# Reading a nanobody interface on a nucleotidyltransferase domain

The target is a polymerase nucleotidyl transferase domain-containing protein from an Actinomycetes bacterium.

Target sequence: MDAAIVVGLQKAKAAFPGADLIVFGSQARGSLRPGSDLDVCALFPTLTKDAFELAYDVSTEIHRHLDLALDVVVCDRQQFNARSQETWTLEYQIRAEGVIV

Starting nanobody (VHH), numbered, like the target, sequentially along the chain: QVQLQESGGGLVQPGGSLRLSCAASGSNFEKVPYGWYRQAPGKQRELVAAILGPGARIYADSVKGRFTISRDNAKNTVYLQMNSLKPEDTAVYYCTARDTTTQETYWGQGTQVTVSS

Predicted starting complex, target first:
């Protein structure tokens, strides 16, 4: 994964104490094409407000540091841990191939 | 104010595809976050997808990889492309626009999507 992306995500992560940002999809697999979206899971310990508002805040903060198209999924840690045990879920894929920033 | 009109709902077989459209009117179409929510009978309304300003999209984990939200600024229209549809996707789908300054949400009337054999 491109070092500039890692640095930009680390800077964005600092605005969300206790959260992890996890890159998945083509960028995590190293198969990035020009114009590809950056797939990010924002994993919070608990969702303290509406998932749309959290996703909006995360997207805005990432864009302060990176000029890339984003696809964002917001999850709480308990549900992520439970769902990632099932091989057919997106959370399983994220756990298996994701890059924690 | 934003006014929203959904179209494109209907009956489709499992594994099929459908594209929902949401015609939007009002100022600053490019700057307003748009979303799709759905509500199945007896369930709470849930966010399906949203498109924020330039270059950011949000998806429910249950639809990521199957559904794609997009916008066409020339037509003032937001789309939800739904692929690999499952019976669990059966719901009324609502287009929404959110004024992030006032936190007000504007809703369309809804369009029914039914996924059944």
């Amino acid at each position: 994964m491109d070092a500039a992306i890692v640095v930009g995500l680390q800077k964005a992560k600092a605005a969300f104490p206790g959260a992890d940002l996890i890159v998945f999809g083509s960028q995590a697999r190293g198969s990035l094409r020009p114009g590809s979206d950056l797939d990010v899971c924002a994993l919070f310990p608990t969702l303290t407000k509406d998932a749309f508002e959290l996703a909006y805040d995360v997207s805005t903060e990432i864009h302060r540091h990176l000029d890339l198209a984003l696809d964002v999924v917001v999850c709480d840690r308990q549900q992520f841990n439970a769902r990632s045990q099932e091989t057919w879920t997106l959370e399983y894929q994220i756990r298996a191939e994701g890059v924690i920033v | 104010q934003v006014q929203l009109q959904e179209s494109g709902g209907g009956l489709v077989q499992p594994g099929g595809s459908l594209r929902l459209s949401c015609a939007a009117s009002g100022s600053n179409f490019e700057k307003v976050p748009y979303g799709w929510y759905r509500q199945a009978p007896g369930k709470q309304r849930e966010l399906v997808a949203a498109i924020l300003g330039p270059g950011a999209r949000i998806y429910a984990d249950s639809v990521k990889g199957r559904f794609t939200i997009s916008r066409d600024n020339a037509k003032n229209t937001v789309y939800l492309q739904m692929n690999s549809l499952k019976p669990e996707d059966t719901a009324v789908y609502y287009c929404t626009a959110r004024d992030t300054t006032t936190q007000e949400t504007y809703w369309g009337q809804g369009t029914q999507v039914t996924v059944s054999s």

Structures and outcomes here are computed, not measured, so take every effect on binding as a prediction drawn from models.

## 1. G55->I / R57->T

Problem: Two CDR2 residues of the binder change together. G55 pairs backbone to backbone with the target's L70. R57 makes salt bridges to the target's D37 and D71, and its backbone hydrogen-bonds with L70 and V72. What happens when G55 becomes a bulky nonpolar residue and R57 a short, neutral one?

Solution: The candidate comes out behind the reference in the prediction, so the starting design stays in place. Neither new side chain can be placed with confidence. One plausible reason is that T57 has no positive charge to offer the two aspartates, but the pair is tested together and the blame cannot be divided.

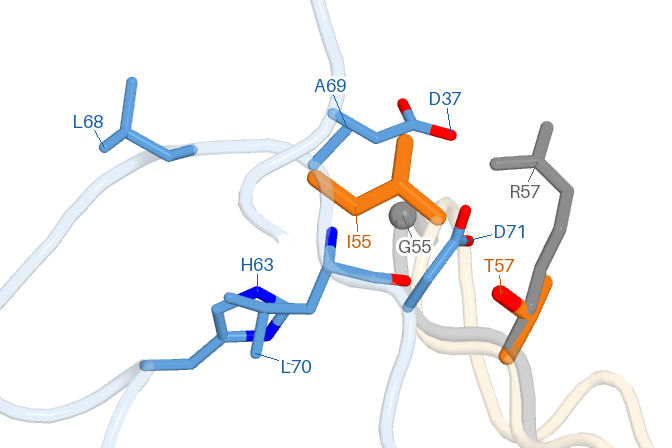
The G55->I / R57->T variant laid onto the earlier design's pose, with old side chains gray, new ones orange, and the target's D37, H63, L68, A69, L70 and D71 blue. The close-ups each come from a single predicted structure, whose polar contacts are dashed; a bond that most other predictions lack is treated as absent in the text.

## 2. Y59->R

Problem: Y59, near the end of CDR2, has one listed contact, a backbone-to-backbone hydrogen bond with the target's V72. The target's acidic D39 and D71 lie in the same region. Would an arginine serve better here than a tyrosine?

Solution: In the prediction, the reference keeps its lead and this candidate falls behind. The model gives no reliable position for R59, so no new contact can be claimed. The lost aromatic ring may matter more than the added charge.

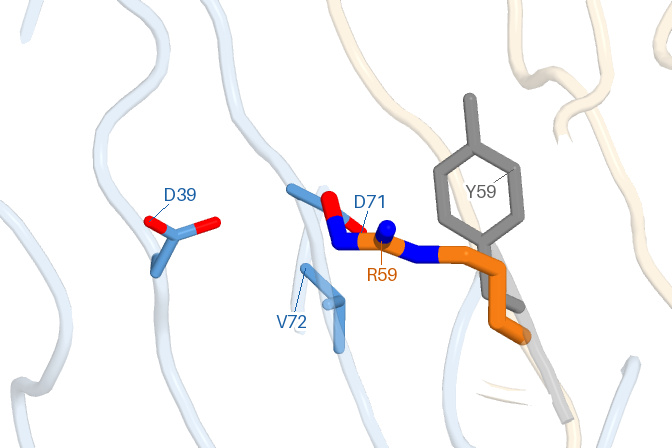
Y59->R, with the target's D39, D71 and V72.

## 3. Y59->V

Problem: The same binder position now receives a small, nonpolar side chain. Y59 still has its backbone pairing with the target's V72 in the reference. Can valine, with no ring and no hydroxyl, take over?

Solution: It cannot, according to the prediction: the candidate comes out behind, and Y59 is retained. Where V59 would sit remains uncertain. Valine is smaller than tyrosine and not aromatic, so a loss of side-chain surface is a likely cause.

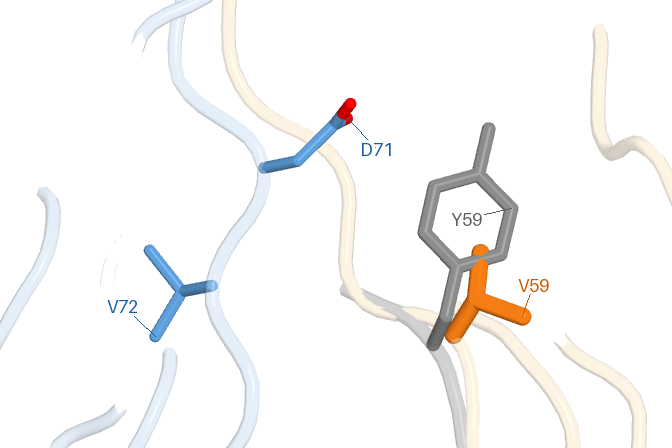
Y59->V, with the target's D71 and V72.

## 4. Y59->D

Problem: Here the mutation puts a negative charge at binder position 59, again replacing the tyrosine whose backbone bonds with the target's V72. The neighboring target residue is D71. How should an aspartate fare?

Solution: Behind the reference once more, in the prediction, and the reference is unchanged. The modelled contacts of D59 are too uncertain to describe. Like charges repel, so an aspartate near the target's D71 is probably unwelcome, on top of the missing ring.

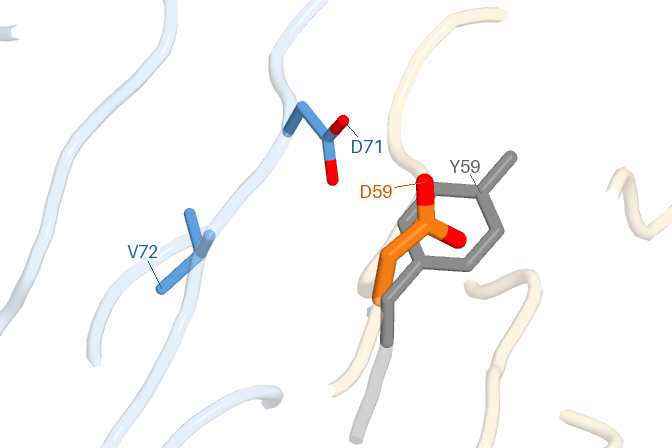
Y59->D, with the target's D71 and V72.

## 5. G55->R / T101->D

Problem: G55 in the binder's CDR2 returns, this time changing to a long, positively charged residue. Its backbone bond is with the target's L70. Alongside it, T101 in CDR3, which has no lasting contact with the target, becomes aspartate. Does the pair help?

Solution: This candidate comes out ahead in the prediction, and both mutations enter the reference. R55 keeps the backbone bond with L70, while D101 still makes no steady contact. These contacts do not explain the gain, and neither mutation can be credited alone.

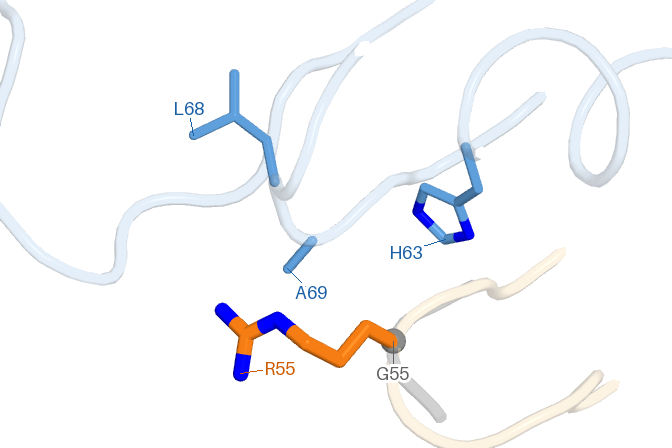
G55->R, with the target's H63, L68 and A69.

## 6. A56->F

Problem: A56 sits between R55 and R57 in the binder's CDR2 and only grazes the target's S59, H63 and L70. Is there room to turn that light touch into a large aromatic contact?

Solution: The prediction puts the candidate far behind, and A56 stays. No dependable placement emerges for F56. Phenylalanine is much larger than alanine, so crowding against the target is a reasonable suspicion.

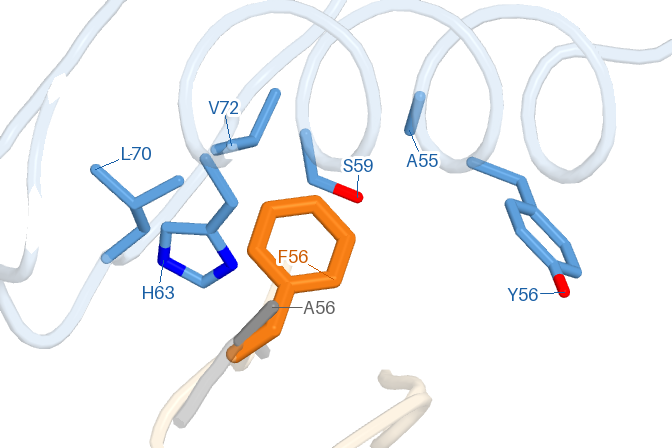
The A56->F variant laid onto the earlier design's pose, with the target's A55, Y56, S59, H63, L70 and V72.

## 7. R57->T

Problem: The arginine-to-threonine change from the first candidate is now made alone. The binder's R57 has salt bridges to the target's D37 and D71, plus backbone hydrogen bonds with L70 and V72. Is this mutation harmful by itself?

Solution: Yes, as far as the prediction goes: the candidate comes out behind and R57 remains. T57 has no firmly modelled contacts. Losing the positive charge opposite two acidic residues is the simplest explanation. The separate effect of G55->I is still unknown.

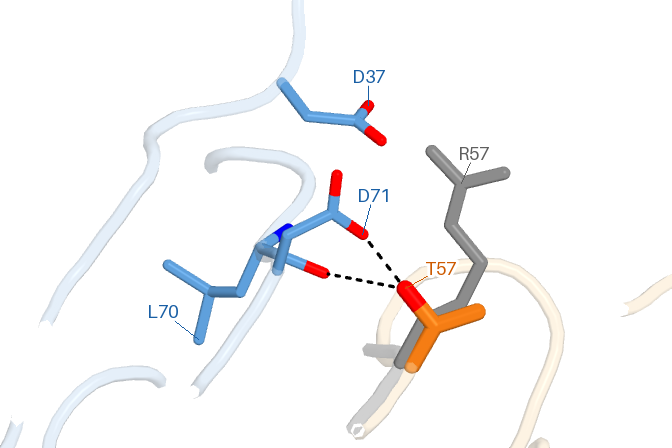
R57->T, with the target's D37, L70 and D71.

## 8. G53->S / Q103->K

Problem: Neither G53 in the binder's CDR2 nor Q103 in its CDR3 holds a steady contact with the target. One gains a small hydroxyl, the other a positive charge. Can mutations at such quiet positions matter?

Solution: They can: in the prediction this candidate comes out far ahead, and both mutations join the reference. S53 makes only a faint contact with the target's H63, and K103 makes none that lasts. The larger shifts are elsewhere on the binder: L52 now also meets the target's A55, R98 lies against E53, and I58 trades F52 for A51. Better-settled neighbors may underlie the gain, though the direct contacts do not account for its size and the two mutations are not separated.

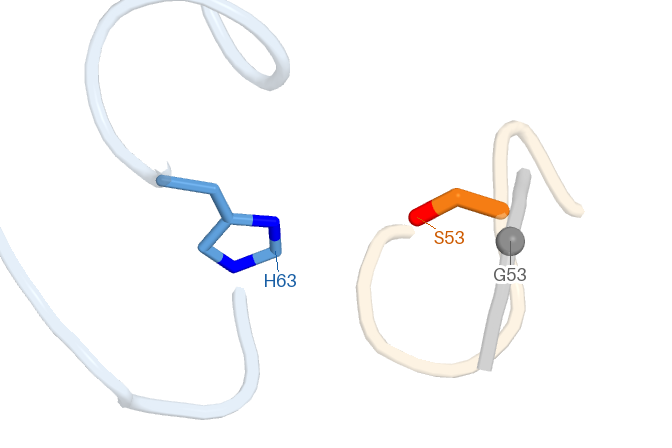
G53->S, with the target's H63.

## 9. I58->V

Problem: In the updated reference, I58 of the binder's CDR2 rests against two small target residues, A51 and A55. What does trimming this side chain slightly, while keeping it nonpolar, do?

Solution: The candidate comes out ahead in the prediction, and V58 is carried forward. It keeps the contact with A55 and gives up the one with A51. Fewer contacts therefore accompany a better result, perhaps because the smaller side chain fits more easily beside the alanines.

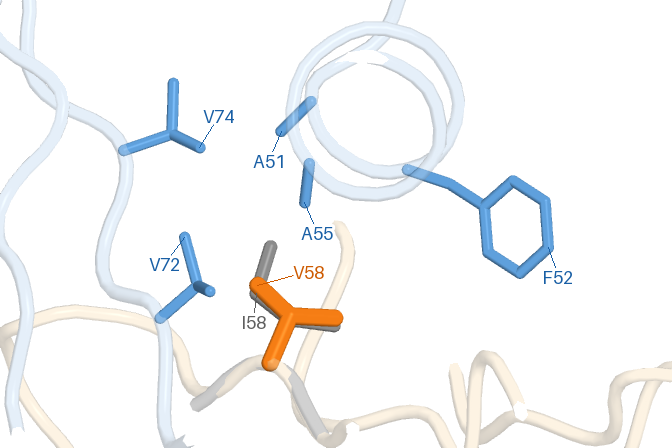
I58->V, with the target's A51, F52, A55, V72 and V74.

## 10. L52->E

Problem: The binder's L52, in CDR2, lies against the target's F52, A55 and Y56, a largely nonpolar surface. What if a glutamate takes its place?

Solution: Far behind the reference, says the prediction, and L52 is kept. Yet E52 still touches all three residues, and its side chain adds a hydrogen bond to the backbone of Y56. The binder's Y37 also gains contact with the target's F52. The likely cost is a charged group placed against a nonpolar patch, which the extra bond does not repay.

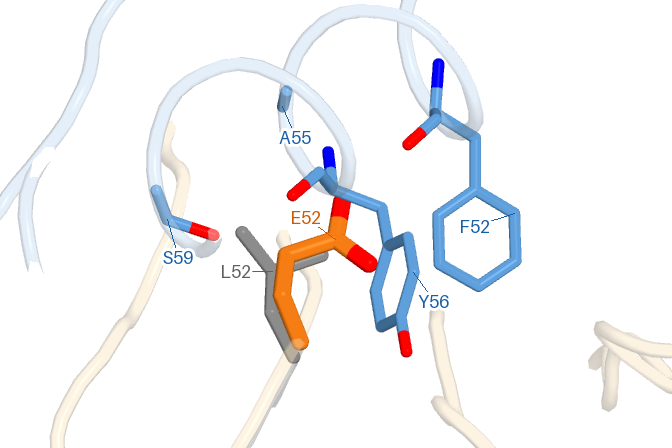
L52->E, with the target's F52, A55, Y56 and S59.

## 11. K31->R / A56->G

Problem: K31, in the binder's CDR1, has no steady contact and changes to another positively charged residue. A56, which lightly touches the target's S59, H63 and L70, loses its methyl group. Are two such modest mutations tolerated together?

Solution: The prediction leaves this candidate far behind, so K31 and A56 stay. Neither new residue is modelled with confidence. Glycine makes a chain more flexible, which could disturb CDR2, but the test does not show which mutation does the harm.

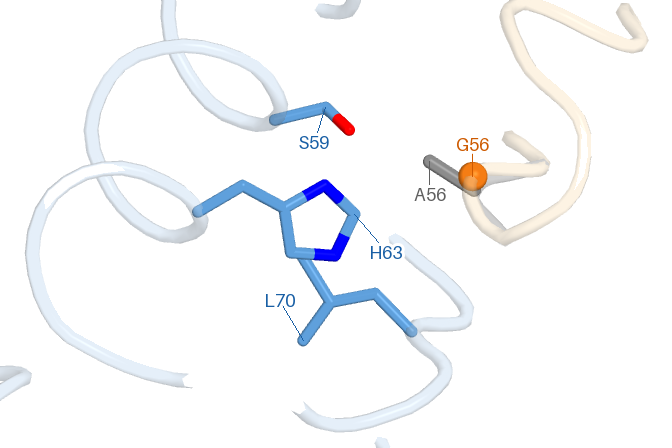
A56->G, with the target's S59, H63 and L70.

## 12. L52->Y / R55->L

Problem: L52 of the binder touches the target's F52, A55 and Y56. R55 now makes a salt bridge to the target's D67, lies along L68 and A69, and keeps its backbone bond with L70. Could an aromatic at 52 and a nonpolar residue at 55 do as well?

Solution: The candidate ends up far behind in the prediction, and the reference stands. Y52 retains all three contacts and adds a side-chain hydrogen bond to the backbone of F52. L55 keeps A69 and the backbone bond, but loses the contact with L68 and the salt bridge. That lost charge pairing is a likely contributor, although Y52 may share the blame.

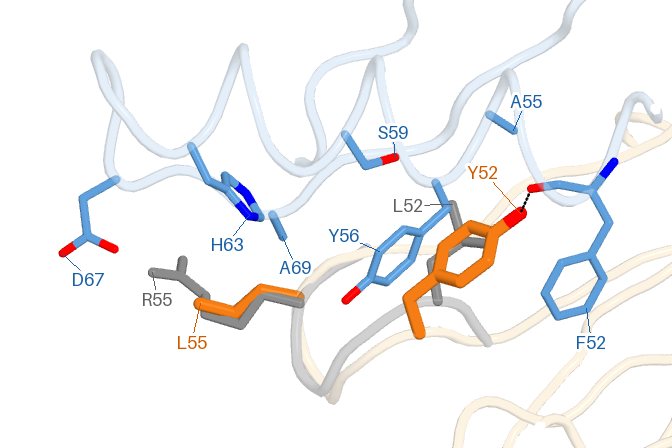
L52->Y / R55->L, with the target's F52, A55, Y56, S59, H63, D67 and A69.

## 13. Y59->R

Problem: An earlier mutation is tried again on the improved reference. The binder's Y59 now lies against the target's D71 as well as bonding through its backbone with V72. Does arginine suit the new setting better?

Solution: No. The prediction has it far behind, and Y59 stays. This time R59 is placed clearly and forms a salt bridge with D71, but the backbone bond with V72 disappears. Nearby, the binder's V58 loses A55 and K64 loses F24. A single new charge pair probably does not make up for the lost ring and the disturbed surroundings.

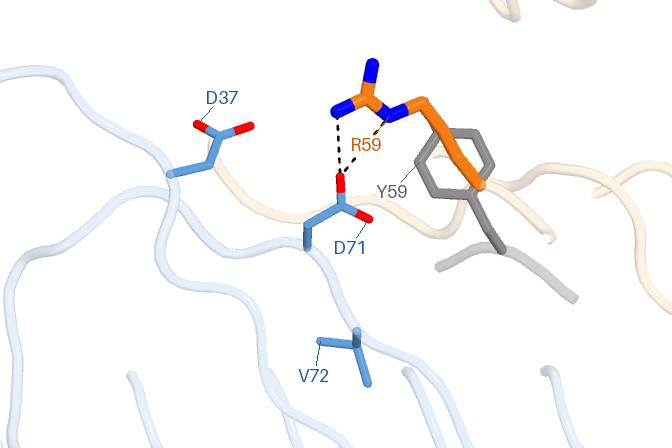
Y59->R, with the target's D37, D71 and V72.

## 14. R55->I / R98->L

Problem: Two binder arginines become nonpolar. R55 bridges to the target's D67, touches L68 and A69, and bonds through its backbone with L70. R98, in CDR3, bridges to the target's E53 and lies against F52. Can greasy contacts replace both charges?

Solution: In the prediction they do not, and the candidate comes out far behind; both arginines remain. I55 touches H63 and A69 and keeps the backbone bond, while L98 reaches F52 and Y56. Both salt bridges are gone, which is the likeliest cost, though the share of each is unresolved. The binder's Y59 also loses its backbone bond with V72.

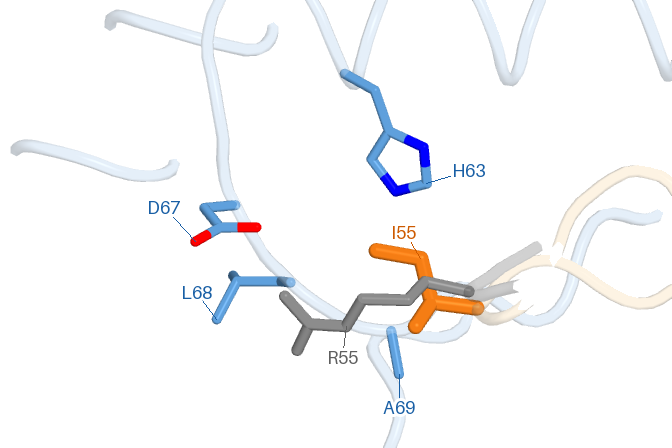
R55->I, with the target's H63, D67, L68 and A69.

## 15. P33->A

Problem: P33, in the binder's CDR1, lies against the target's F52. Is proline itself needed, or will another small nonpolar residue do?

Solution: The prediction shows the two about level, neither ahead nor behind, so the reference keeps P33. A33 retains the contact with F52. Both side chains are small and nonpolar, which may be all this spot requires.

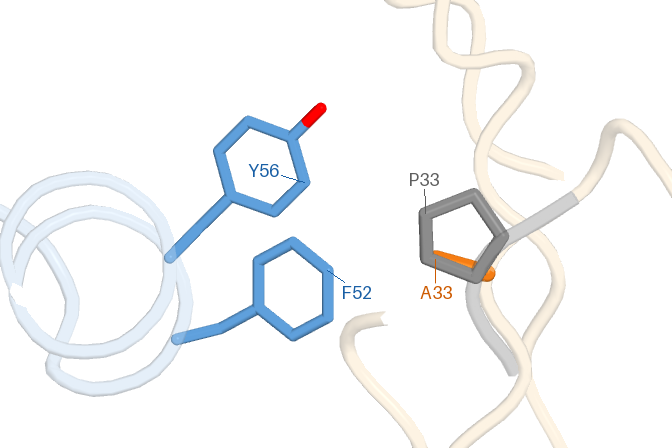
P33->A, with the target's F52 and Y56.

## 16. R57->V

Problem: In the current reference, the listed contacts of the binder's R57 are its backbone bonds with the target's L70 and V72; the earlier salt bridges no longer appear. Does the side chain still matter?

Solution: It seems to, since the candidate comes out far behind in the prediction and R57 is kept. V57 preserves both backbone bonds and touches D71, and V58 gains contact with V72. The contact list alone would not foretell this loss. A nonpolar side chain against an acidic residue is a poor match, and that may be the reason.

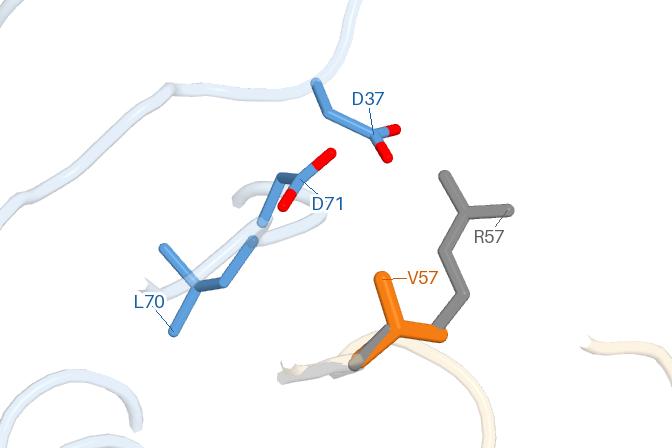
R57->V, with the target's D37, L70 and D71.

## 17. R57->I / V58->I

Problem: This pair swaps R57, with its backbone bonds to the target's L70 and V72, for a nonpolar residue, and returns V58, which touches the target's A55, to isoleucine. Does extra nonpolar bulk in the binder's CDR2 help?

Solution: The candidate lands far behind in the prediction, and neither mutation is adopted. Both new side chains lack a trustworthy placement. Loss of the arginine's charge near acidic residues fits the other results at 57, but the two mutations are not separated here.

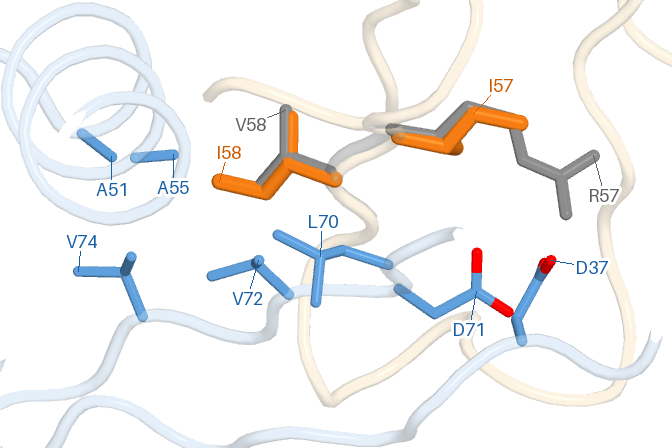
R57->I / V58->I, with the target's D37, A51, A55, L70, D71, V72 and V74.

## What this target wants from a binder

The overall best is the reference reached with I58->V. It carries G53->S, G55->R, I58->V, T101->D and Q103->K, and comes out far ahead of the starting design in the prediction.

Final design: QVQLQESGGGLVQPGGSLRLSCAASGSNFEKVPYGWYRQAPGKQRELVAAILSPRARVYADSVKGRFTISRDNAKNTVYLQMNSLKPEDTAVYYCTARDTDTKETYWGQGTQVTVSS

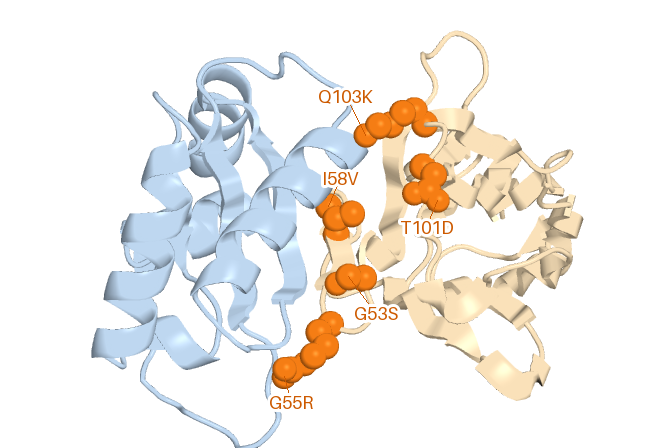
The whole final complex, with the target pale blue, the binder pale orange, and the side chains that differ from the start shown as orange spheres.

The predictions favor a CDR2 that lines up its backbone with the target's L70 and V72 and matches each side chain to its surroundings. At binder position 59, keep tyrosine: arginine, valine and aspartate all come out behind. At 57, keep arginine near the target's D37 and D71, since threonine and valine each fall behind alone. At 55, arginine suits the acidic D67, and both nonpolar replacements made after it was adopted lose, though always with a partner mutation.

Around the target's F52, A55 and Y56, nonpolar side chains are favored. Leucine at binder position 52 is the safe choice; glutamate fails alone, while tyrosine is tested only in a pair. A small nonpolar residue suits 58, where valine edges past isoleucine, and 33, where proline and alanine are about equal. Position 56 favors alanine over bulky phenylalanine; glycine remains uncertain because K31 changes with it. In CDR3, R98 bridges to E53 and is worth keeping, though its loss is tested only alongside that of R55.

Some contacts are modelled but never tested by mutation: L47 and A50 against F52, K64 with D39 and D71, and D61 with R83, which also sits near the like-charged E91. Treat these as sensible positions to preserve, not proven needs.

What to avoid is charge on the nonpolar patch, nonpolar residues in place of the arginines that face acids, and bulk at 56. A contact count is also a weak guide: several candidates keep or gain contacts and still fall far behind, while the helpful pair at 53 and 103 barely meets the target.